Scientist: The target is a SnoaL-like domain-containing protein, with this sequence: MHDTDIKRPVREQLDAYNARDIERFMSWWADDCQYYAFPSTLLADGAAQIRERHVERFKEPGLHGRLIKRMVVGNMVVDQEVVTRRFPEGPGEVDVIAIYEVEADKIARAWFKQGTPRIG

The starting minibinder is: GAERITLRTLESLVRQAREIARVVGGMEGELSGEAREAYRDFLEVHREFERRYRALRARGREEVSEAEEELYRRALRVYIRLADKVFPTR

A model of the two together, with the target as the first chain:
């Protein structure tokens, strides 16, 4: 079975995300990690690209991912979140499914699917 | 320590950009406001980045120059901005 907390990298990186702490956030991603828009659009290939993406995102006031539910199956973690952020139409919220594959206590791959934003 | 931009790094971004271009091009008529402007910026930078990458490959160069690193970082920022508006994630 597992002697490792598969959820820990995911939990810790979400906490870092919500603190907008780029160094702590990046410490939970593998060097060769991959980041997708579900199902298969590769948005970032490797930690350097994920960092560049999140340096910009972490400048946003009010940025916050609220965890609703977390599931674990094997080395996969699935989070249901409500994310507060700025959209082209203005500030708002959106439901998100975040899927993570965890290897060696780091996030190796991630997929995100967003619902329809609620503006205002 | 600094991040190293390698030929493999450039190749990866080119492939990502080609996929983004394919998907977003299929929905271009639905883009408006900031997304449409981001797409126009993306096309311009993507064209320049693609051209430079092909020239590098054609000459058999293995090392990435400072100018190529700068173009890579500019391209990455533009690609991220478009992706953020079209492929929402967290």
């Amino acid at each position: 079975m597992h002697d490792t907390d598969i959820k820990r990298p995911v939990r810790e990186q979400l906490d870092a995300y919500n603190a907008r702490d780029i160094e702590r956030f990046m410490s939970w991603w593998a060097d060769d990690c991959q980041y997708y828009a579900f199902p298969s659009t590769l948005l970032a290939d490797g930690a350097a690209q994920i960092r560049e993406r999140h340096v910009e995102r972490f400048k946003e006031p009010g940025l916050h991912g609220r965890l609703i539910k977390r599931m674990v199956v094997g080395n996969m973690v699935v989070d249901q979140e409500v994310v507060t952020r700025r959209f082209p139409e203005g500030p708002g919220e959106v439901d998100v499914i975040a899927i993570y594959e965890v290897e060696a206590d780091k996030i190796a791959r991630a997929w995100f699917k967003q619902g329809t934003p609620r503006i205002g | 320590g600094a991040e190293r931009i390698t030929l493999r790094t450039l190749e990866s971004l080119v492939r990502q950009a080609r996929e983004i271009a394919r998907v977003v091009g299929g929905m271009e008529g639905e883009l408006s406001g900031e997304a449409r402007e981001a797409y126009r910026d993306f096309l311009e930078v993507h064209r320049e980045f693609e051209r430079r990458y092909r020239a590098l490959r054609a000459r058999g160069r293995e090392e990435v120059s400072e100018a190529e690193e700068e173009l890579y970082r500019r391209a990455l920022r533009v690609y991220i901005r478009l992706a953020d508006k079209v492929f929402p994630t967290r």

Colleague: All the structures and binding outcomes here are computed, not measured.

Scientist: Would editing the binder's glutamate 3 to histidine and leucine 13 to arginine change predicted binding?

Colleague: Yes, it becomes much weaker. Arg13, in the first helix, gains a salt bridge to the target's Glu52, but His3 loses hold of the target's Ala48. The binder's Ser12, Gln16 and Leu76 also lose packing, so the new bridge may come at the expense of the surrounding fit. The starting design remains the template.

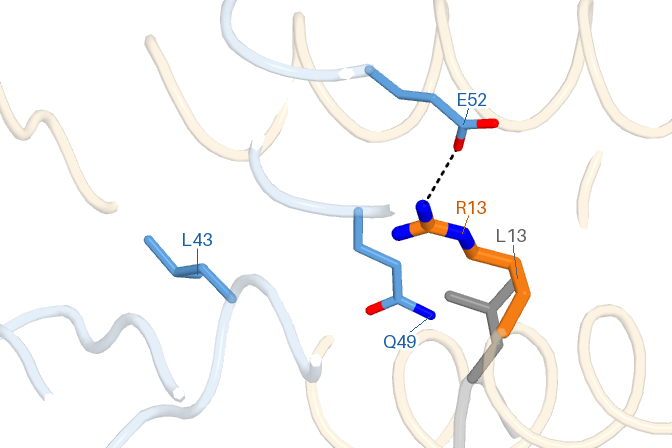
Leucine 13 to arginine, with the old side chain gray, the new one orange, and the target's Leu43, Gln49 and Glu52 blue. These views use one predicted model apiece and draw its polar contacts as dashes; the text counts only contacts that most of the models share.

Scientist: Do alanine 83 to serine and lysine 85 to phenylalanine improve or worsen the prediction?

Colleague: They improve it, and this variant becomes the template. Both sit in the binder's third helix. Ala83 only grazes the target, whereas serine's hydroxyl hydrogen-bonds to the target's Arg53. Lys85 has no stable partner, whereas phenylalanine rests against the target's loop residue Pro88. Either gain could outweigh the polar contacts lost at the binder's Asp84 and Thr89.

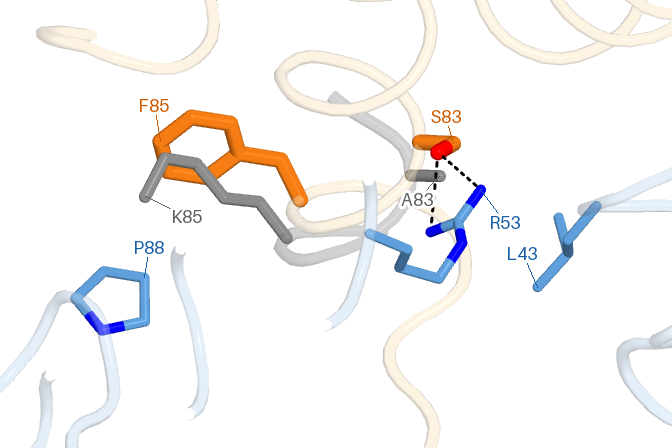
Alanine 83 to serine and lysine 85 to phenylalanine, with the target's Leu43, Arg53 and Pro88.

Scientist: Is modelled binding tighter or looser with isoleucine 80 to leucine, phenylalanine 87 to tyrosine, proline 88 to asparagine and arginine 90 to glutamate?

Colleague: Far looser. Leu80 and Tyr87 keep their predecessors' contacts, and Asn88 adds some. The likely culprit is at the tip of the binder's tail, where Arg90 forms a salt bridge with Glu81 on a target strand. Glutamate keeps the hydrogen bonds there but brings two negative charges together.

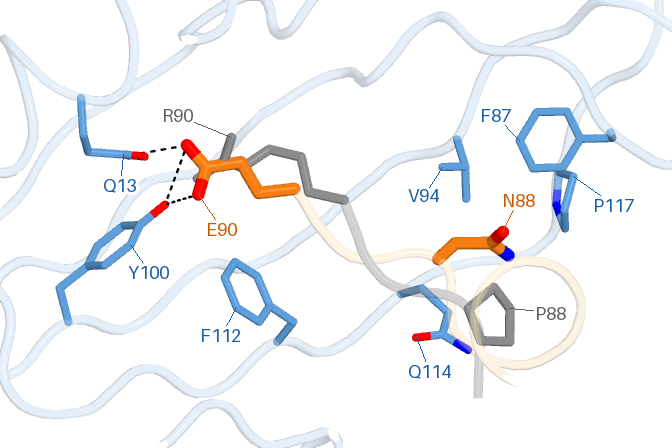
Arginine 90 to glutamate and proline 88 to asparagine, with target residues including Gln13, Tyr100 and Gln114.

Scientist: Would tyrosine 79 to leucine and isoleucine 80 to threonine make a difference?

Colleague: Yes, predicted binding weakens. The binder's Tyr79 hydrogen-bonds to the target's backbone at Leu42 and Leu43 and packs against Leu43, which leucine hardly reaches. Ile80 lies across the target's Glu52 and Arg53, while threonine retains only Arg53. Both smaller side chains seem to leave the third helix less supported.

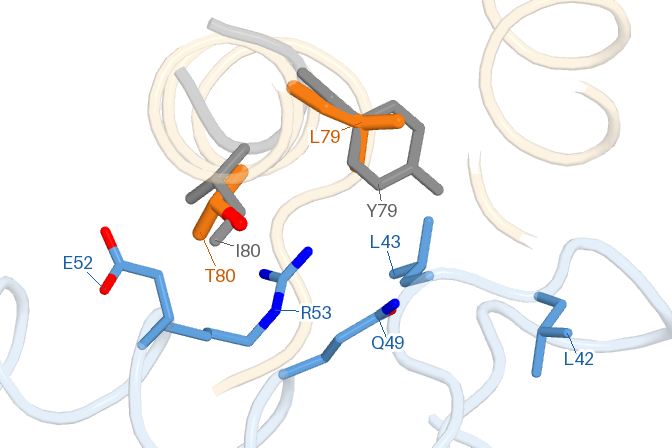
Isoleucine 80 to threonine and tyrosine 79 to leucine, with the target's Leu42, Leu43, Glu52 and Arg53.

Scientist: Do valine 24 to alanine and tyrosine 79 to phenylalanine help or hurt?

Colleague: They help predicted binding, so both enter the template. The contacts don't explain it: neither residue at binder position 24 engages the target, and Phe79 gives up the tyrosine's hydrogen bonds and packing. Those bonds appear dispensable, at least in this combination.

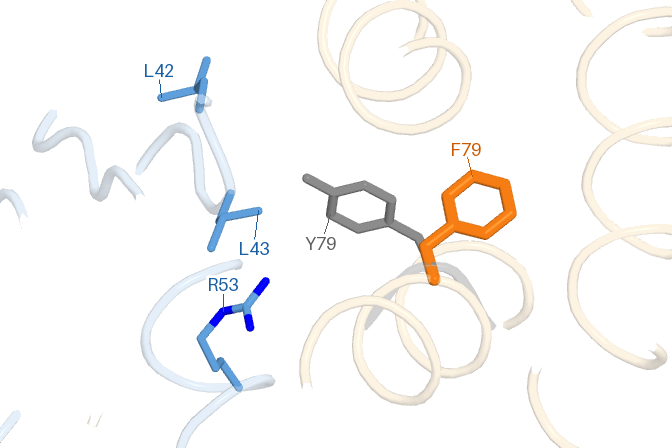
Tyrosine 79 to phenylalanine, with the target's Leu42, Leu43 and Arg53.

Scientist: Is the variant with glutamate 3 to valine, tyrosine 72 to histidine, phenylalanine 85 to glutamate and arginine 90 to isoleucine expected to bind more or less tightly?

Colleague: Much less tightly. Val3 packs against the target's Ala48, but His72 loses the hydrogen bond to its Gln49, and Glu85 leaves its Pro88. Ile90 finds nonpolar neighbors yet cannot reproduce arginine's bonds to the target's Gln13, Tyr100 and Glu81. Any of these losses could contribute.

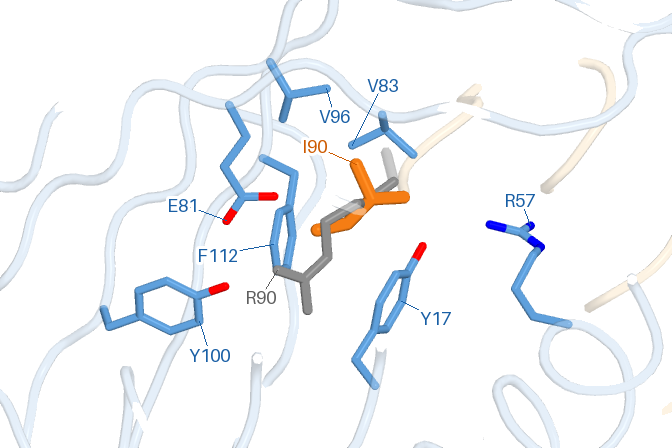
Arginine 90 to isoleucine, with target residues including Glu81, Val83, Val96 and Phe112.

Scientist: Would glutamate 3 to proline and arginine 77 to histidine shift the prediction?

Colleague: Yes, toward weaker binding. The binder's Arg77 lies against the target's Glu52, while the shorter histidine only brushes its Glu56. Pro3 loses an already faint contact with the target's Ala48. These small changes don't show which edit is responsible.

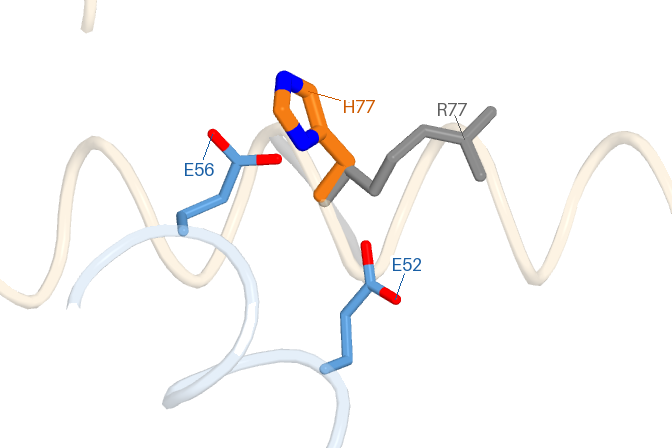
Arginine 77 to histidine, with the target's Glu52 and Glu56.

Scientist: Do tyrosine 72 to phenylalanine and serine 83 to asparagine improve or worsen modelled binding?

Colleague: They worsen it greatly. Without its hydroxyl, binder residue 72 cannot hydrogen-bond to the target's Gln49. Asn83 packs against the target's Leu43 instead of bonding to its Arg53. The binder's Thr89 picks up Arg53, but that apparently doesn't replace two well-placed hydroxyls on the helix.

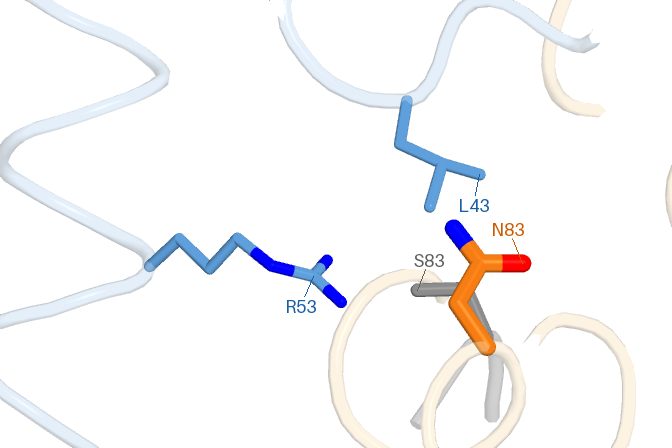
Serine 83 to asparagine, with the target's Leu43 and Arg53.

Scientist: Is predicted binding tighter or looser with isoleucine 20 to leucine, arginine 51 to alanine, arginine 77 to histidine and threonine 89 to glycine?

Colleague: Tighter, and all four are carried into the template. Leu20, Ala51 and His77 make no lasting target contact. In the tail, Gly89 gives up threonine's contacts with the target's Tyr35, Ala37 and Phe112 and makes a backbone hydrogen bond to its Arg85. The binder's Asp84 switches its salt bridge from Arg53 to that same arginine, and Phe79 settles against the target's Leu43. Glycine's flexibility may help the tail seat, though no edit is tested alone. His77 also appears in the weaker Pro3 variant, so its own effect is unclear.

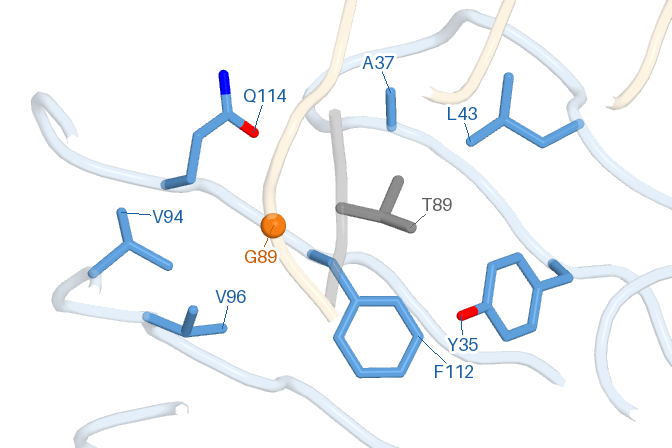
Threonine 89 to glycine, with target residues including Tyr35, Ala37 and Phe112.

Scientist: Would isoleucine 80 to valine and phenylalanine 87 to serine alter binding?

Colleague: Yes, it is predicted to weaken. Val80, like threonine earlier, loses the target's Glu52. The binder's Phe87 covers Ala37, Thr41 and Leu43 on the target's strands, a patch that serine is too small to fill. The binder's Asp84 and Gly89 also let go of the target's Arg85, suggesting that the ring helps position the tail.

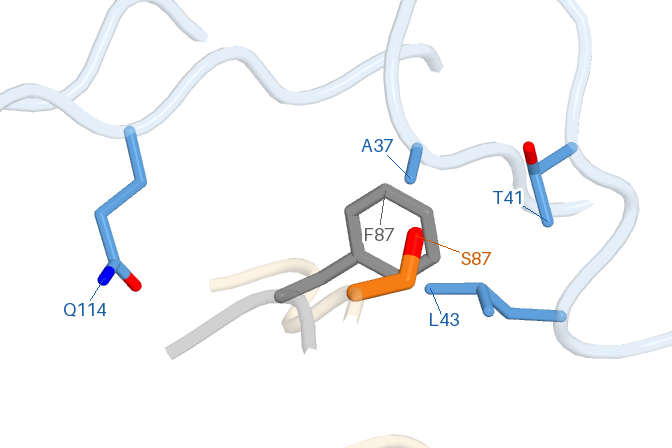
Phenylalanine 87 to serine, with the target's Ala37, Thr41 and Leu43.

Scientist: Do leucine 76 to glutamate and aspartate 84 to methionine help or hurt the prediction?

Colleague: They hurt it badly. The binder's Leu76 rests on Gln49 and Glu52 of a target helix. Glutamate hydrogen-bonds to Gln49 but puts a like charge beside Glu52. Met84 packs along that helix yet forfeits aspartate's salt bridges to the target's Arg57 and Arg85. Both edits plausibly spoil the charge match.

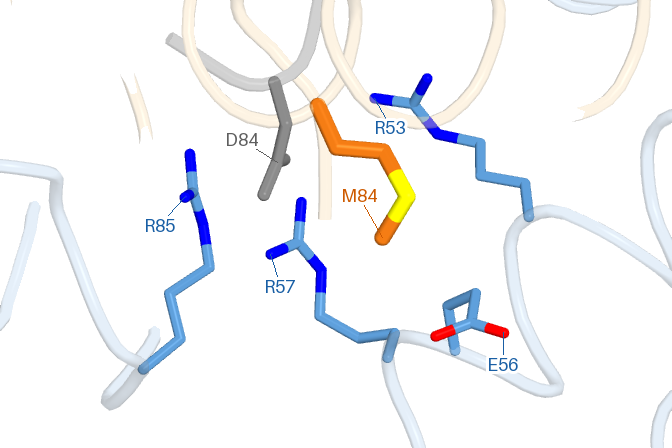
Aspartate 84 to methionine, with the target's Arg53, Glu56, Arg57 and Arg85.

Scientist: Is the serine 12 to threonine and proline 88 to lysine variant expected to hold more tightly or more loosely?

Colleague: More loosely. The binder's Thr12 packs against the target's Asp45 without serine's hydrogen bond. Lys88 gains a salt bridge to the target's Glu89 and keeps its Phe87 and Pro117 as neighbors, but loses packing on its Gln114. Proline's rigidity may be worth more here than the added charge pair.

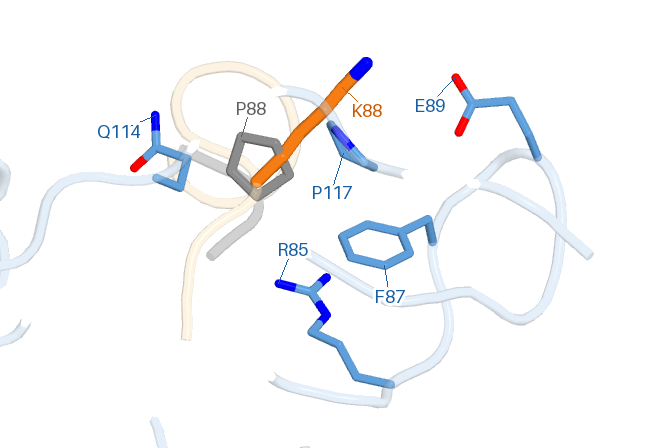
Proline 88 to lysine, with target residues including Phe87, Glu89, Gln114 and Pro117.

Scientist: Would leucine 76 to histidine and glycine 89 to glutamate change modelled binding?

Colleague: Yes, it weakens. His76 keeps leucine's partners, and the binder's Glu89 adds salt bridges to the target's Arg53 and Arg57 and a hydrogen bond to its Tyr35. The binder's Glu3, Gln16 and Pro88 lose contacts, but the result isn't clearly explained. Stripping water from the new polar groups may cost more than their bonds return.

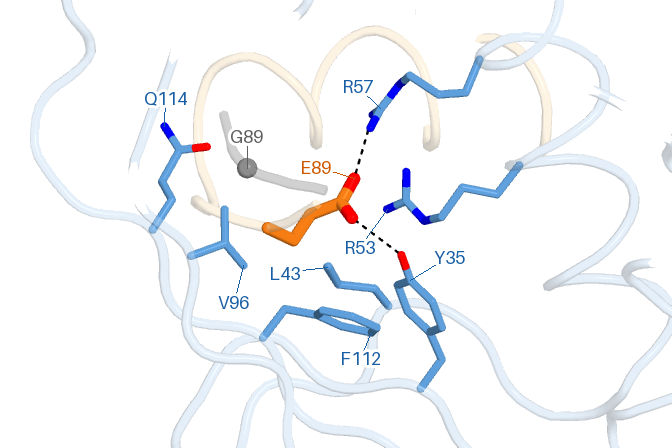
Glycine 89 to glutamate, with target residues including Tyr35, Arg53 and Arg57.

Scientist: Do glutamine 16 to arginine and arginine 90 to glutamine improve or worsen things?

Colleague: They worsen predicted binding. Arg16 preserves glutamine's contacts and adds a hydrogen bond to the backbone of the target's Leu43. The neutral Gln90, however, loses the salt bridge to the target's Glu81 and the bonds to its Gln13 and Tyr100. Every replacement of Arg90 accompanies a decline, which points to that bridge, although other edits are always present.

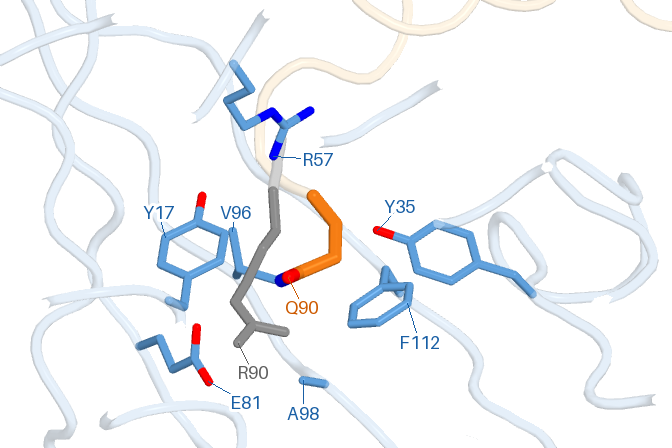
Arginine 90 to glutamine, with target residues including Tyr17, Tyr35, Glu81 and Phe112.

Scientist: Is computed binding tighter or looser with glutamate 19 to glutamine and leucine 76 to alanine?

Colleague: Much looser. Gln19 still rests on the target's Thr41, but Ala76 loses its Gln49 and scarcely reaches its Glu52. The binder's Gln16 and Phe79 lose contacts too. Leucine's bulk probably helps seat the third helix.

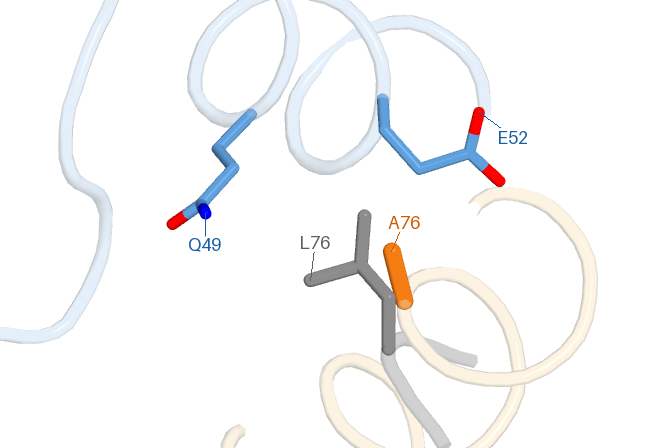
Leucine 76 to alanine, with the target's Gln49 and Glu52.

Scientist: Would leucine 76 to phenylalanine and glycine 89 to proline make a difference?

Colleague: Yes, predicted binding is far weaker. Phe76 extends its packing to the target's Arg53, and Pro89 meets its Tyr35, Leu43 and Phe112. But proline lacks a backbone NH and restricts the tail's shape, and the bonds from binder residues 84 and 89 to the target's Arg85 disappear. Added bulk at either position may disturb the fit.

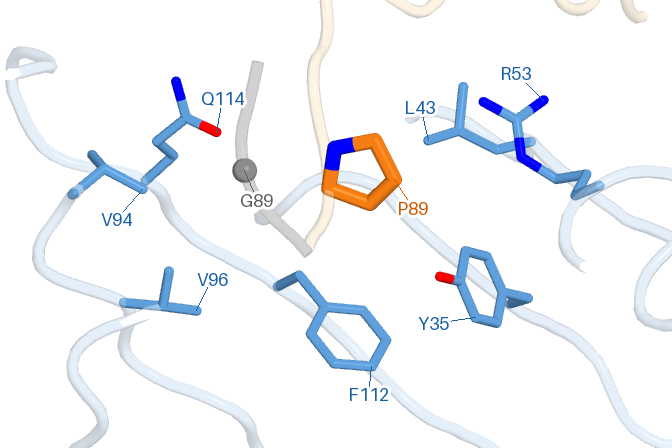
Glycine 89 to proline, with target residues including Tyr35, Leu43 and Phe112.

Scientist: Which design is best overall?

Colleague: The current template, with Leu20, Ala24, Ala51, His77, Phe79, Ser83, Phe85 and Gly89. It is predicted to bind far better than the starting design, with a confidently modelled interface. Its sequence is: GAERITLRTLESLVRQARELARVAGGMEGELSGEAREAYRDFLEVHREFEARYRALRARGREEVSEAEEELYRRALHVFIRLSDFVFPGR

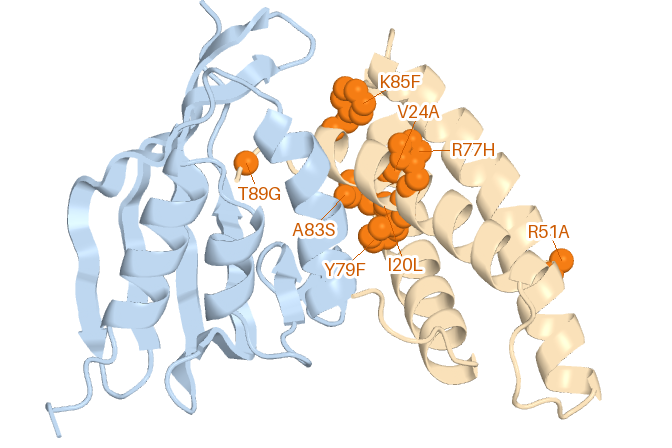
The final complex, with the target pale blue, the binder pale orange and side chains that differ from the start as orange spheres.

Scientist: What does this target want from a binder?

Colleague: Because the edits come in groups, each preference is an inference. In the tail, the predictions favor Arg90 reaching the target's Glu81, Gln13 and Tyr100, preceded by a flexible Gly89, a compact Pro88 and an aromatic Phe87 covering the strands.

On the third helix, they favor medium-sized nonpolar Leu76 and Ile80 against the target's helix, hydroxyls at 72 and 83 for its Gln49 and Arg53, and Asp84 for its Arg57 and Arg85. Phenylalanines at 79 and 85 suit the target's Leu43 and Pro88. On the first helix, Ser12 and Gln16 supply hydrogen bonds.

They disfavor acidic side chains near the target's Glu52 or Glu81, smaller residues at binder positions 76, 80 and 87, and new salt bridges or bulk that displace existing contacts.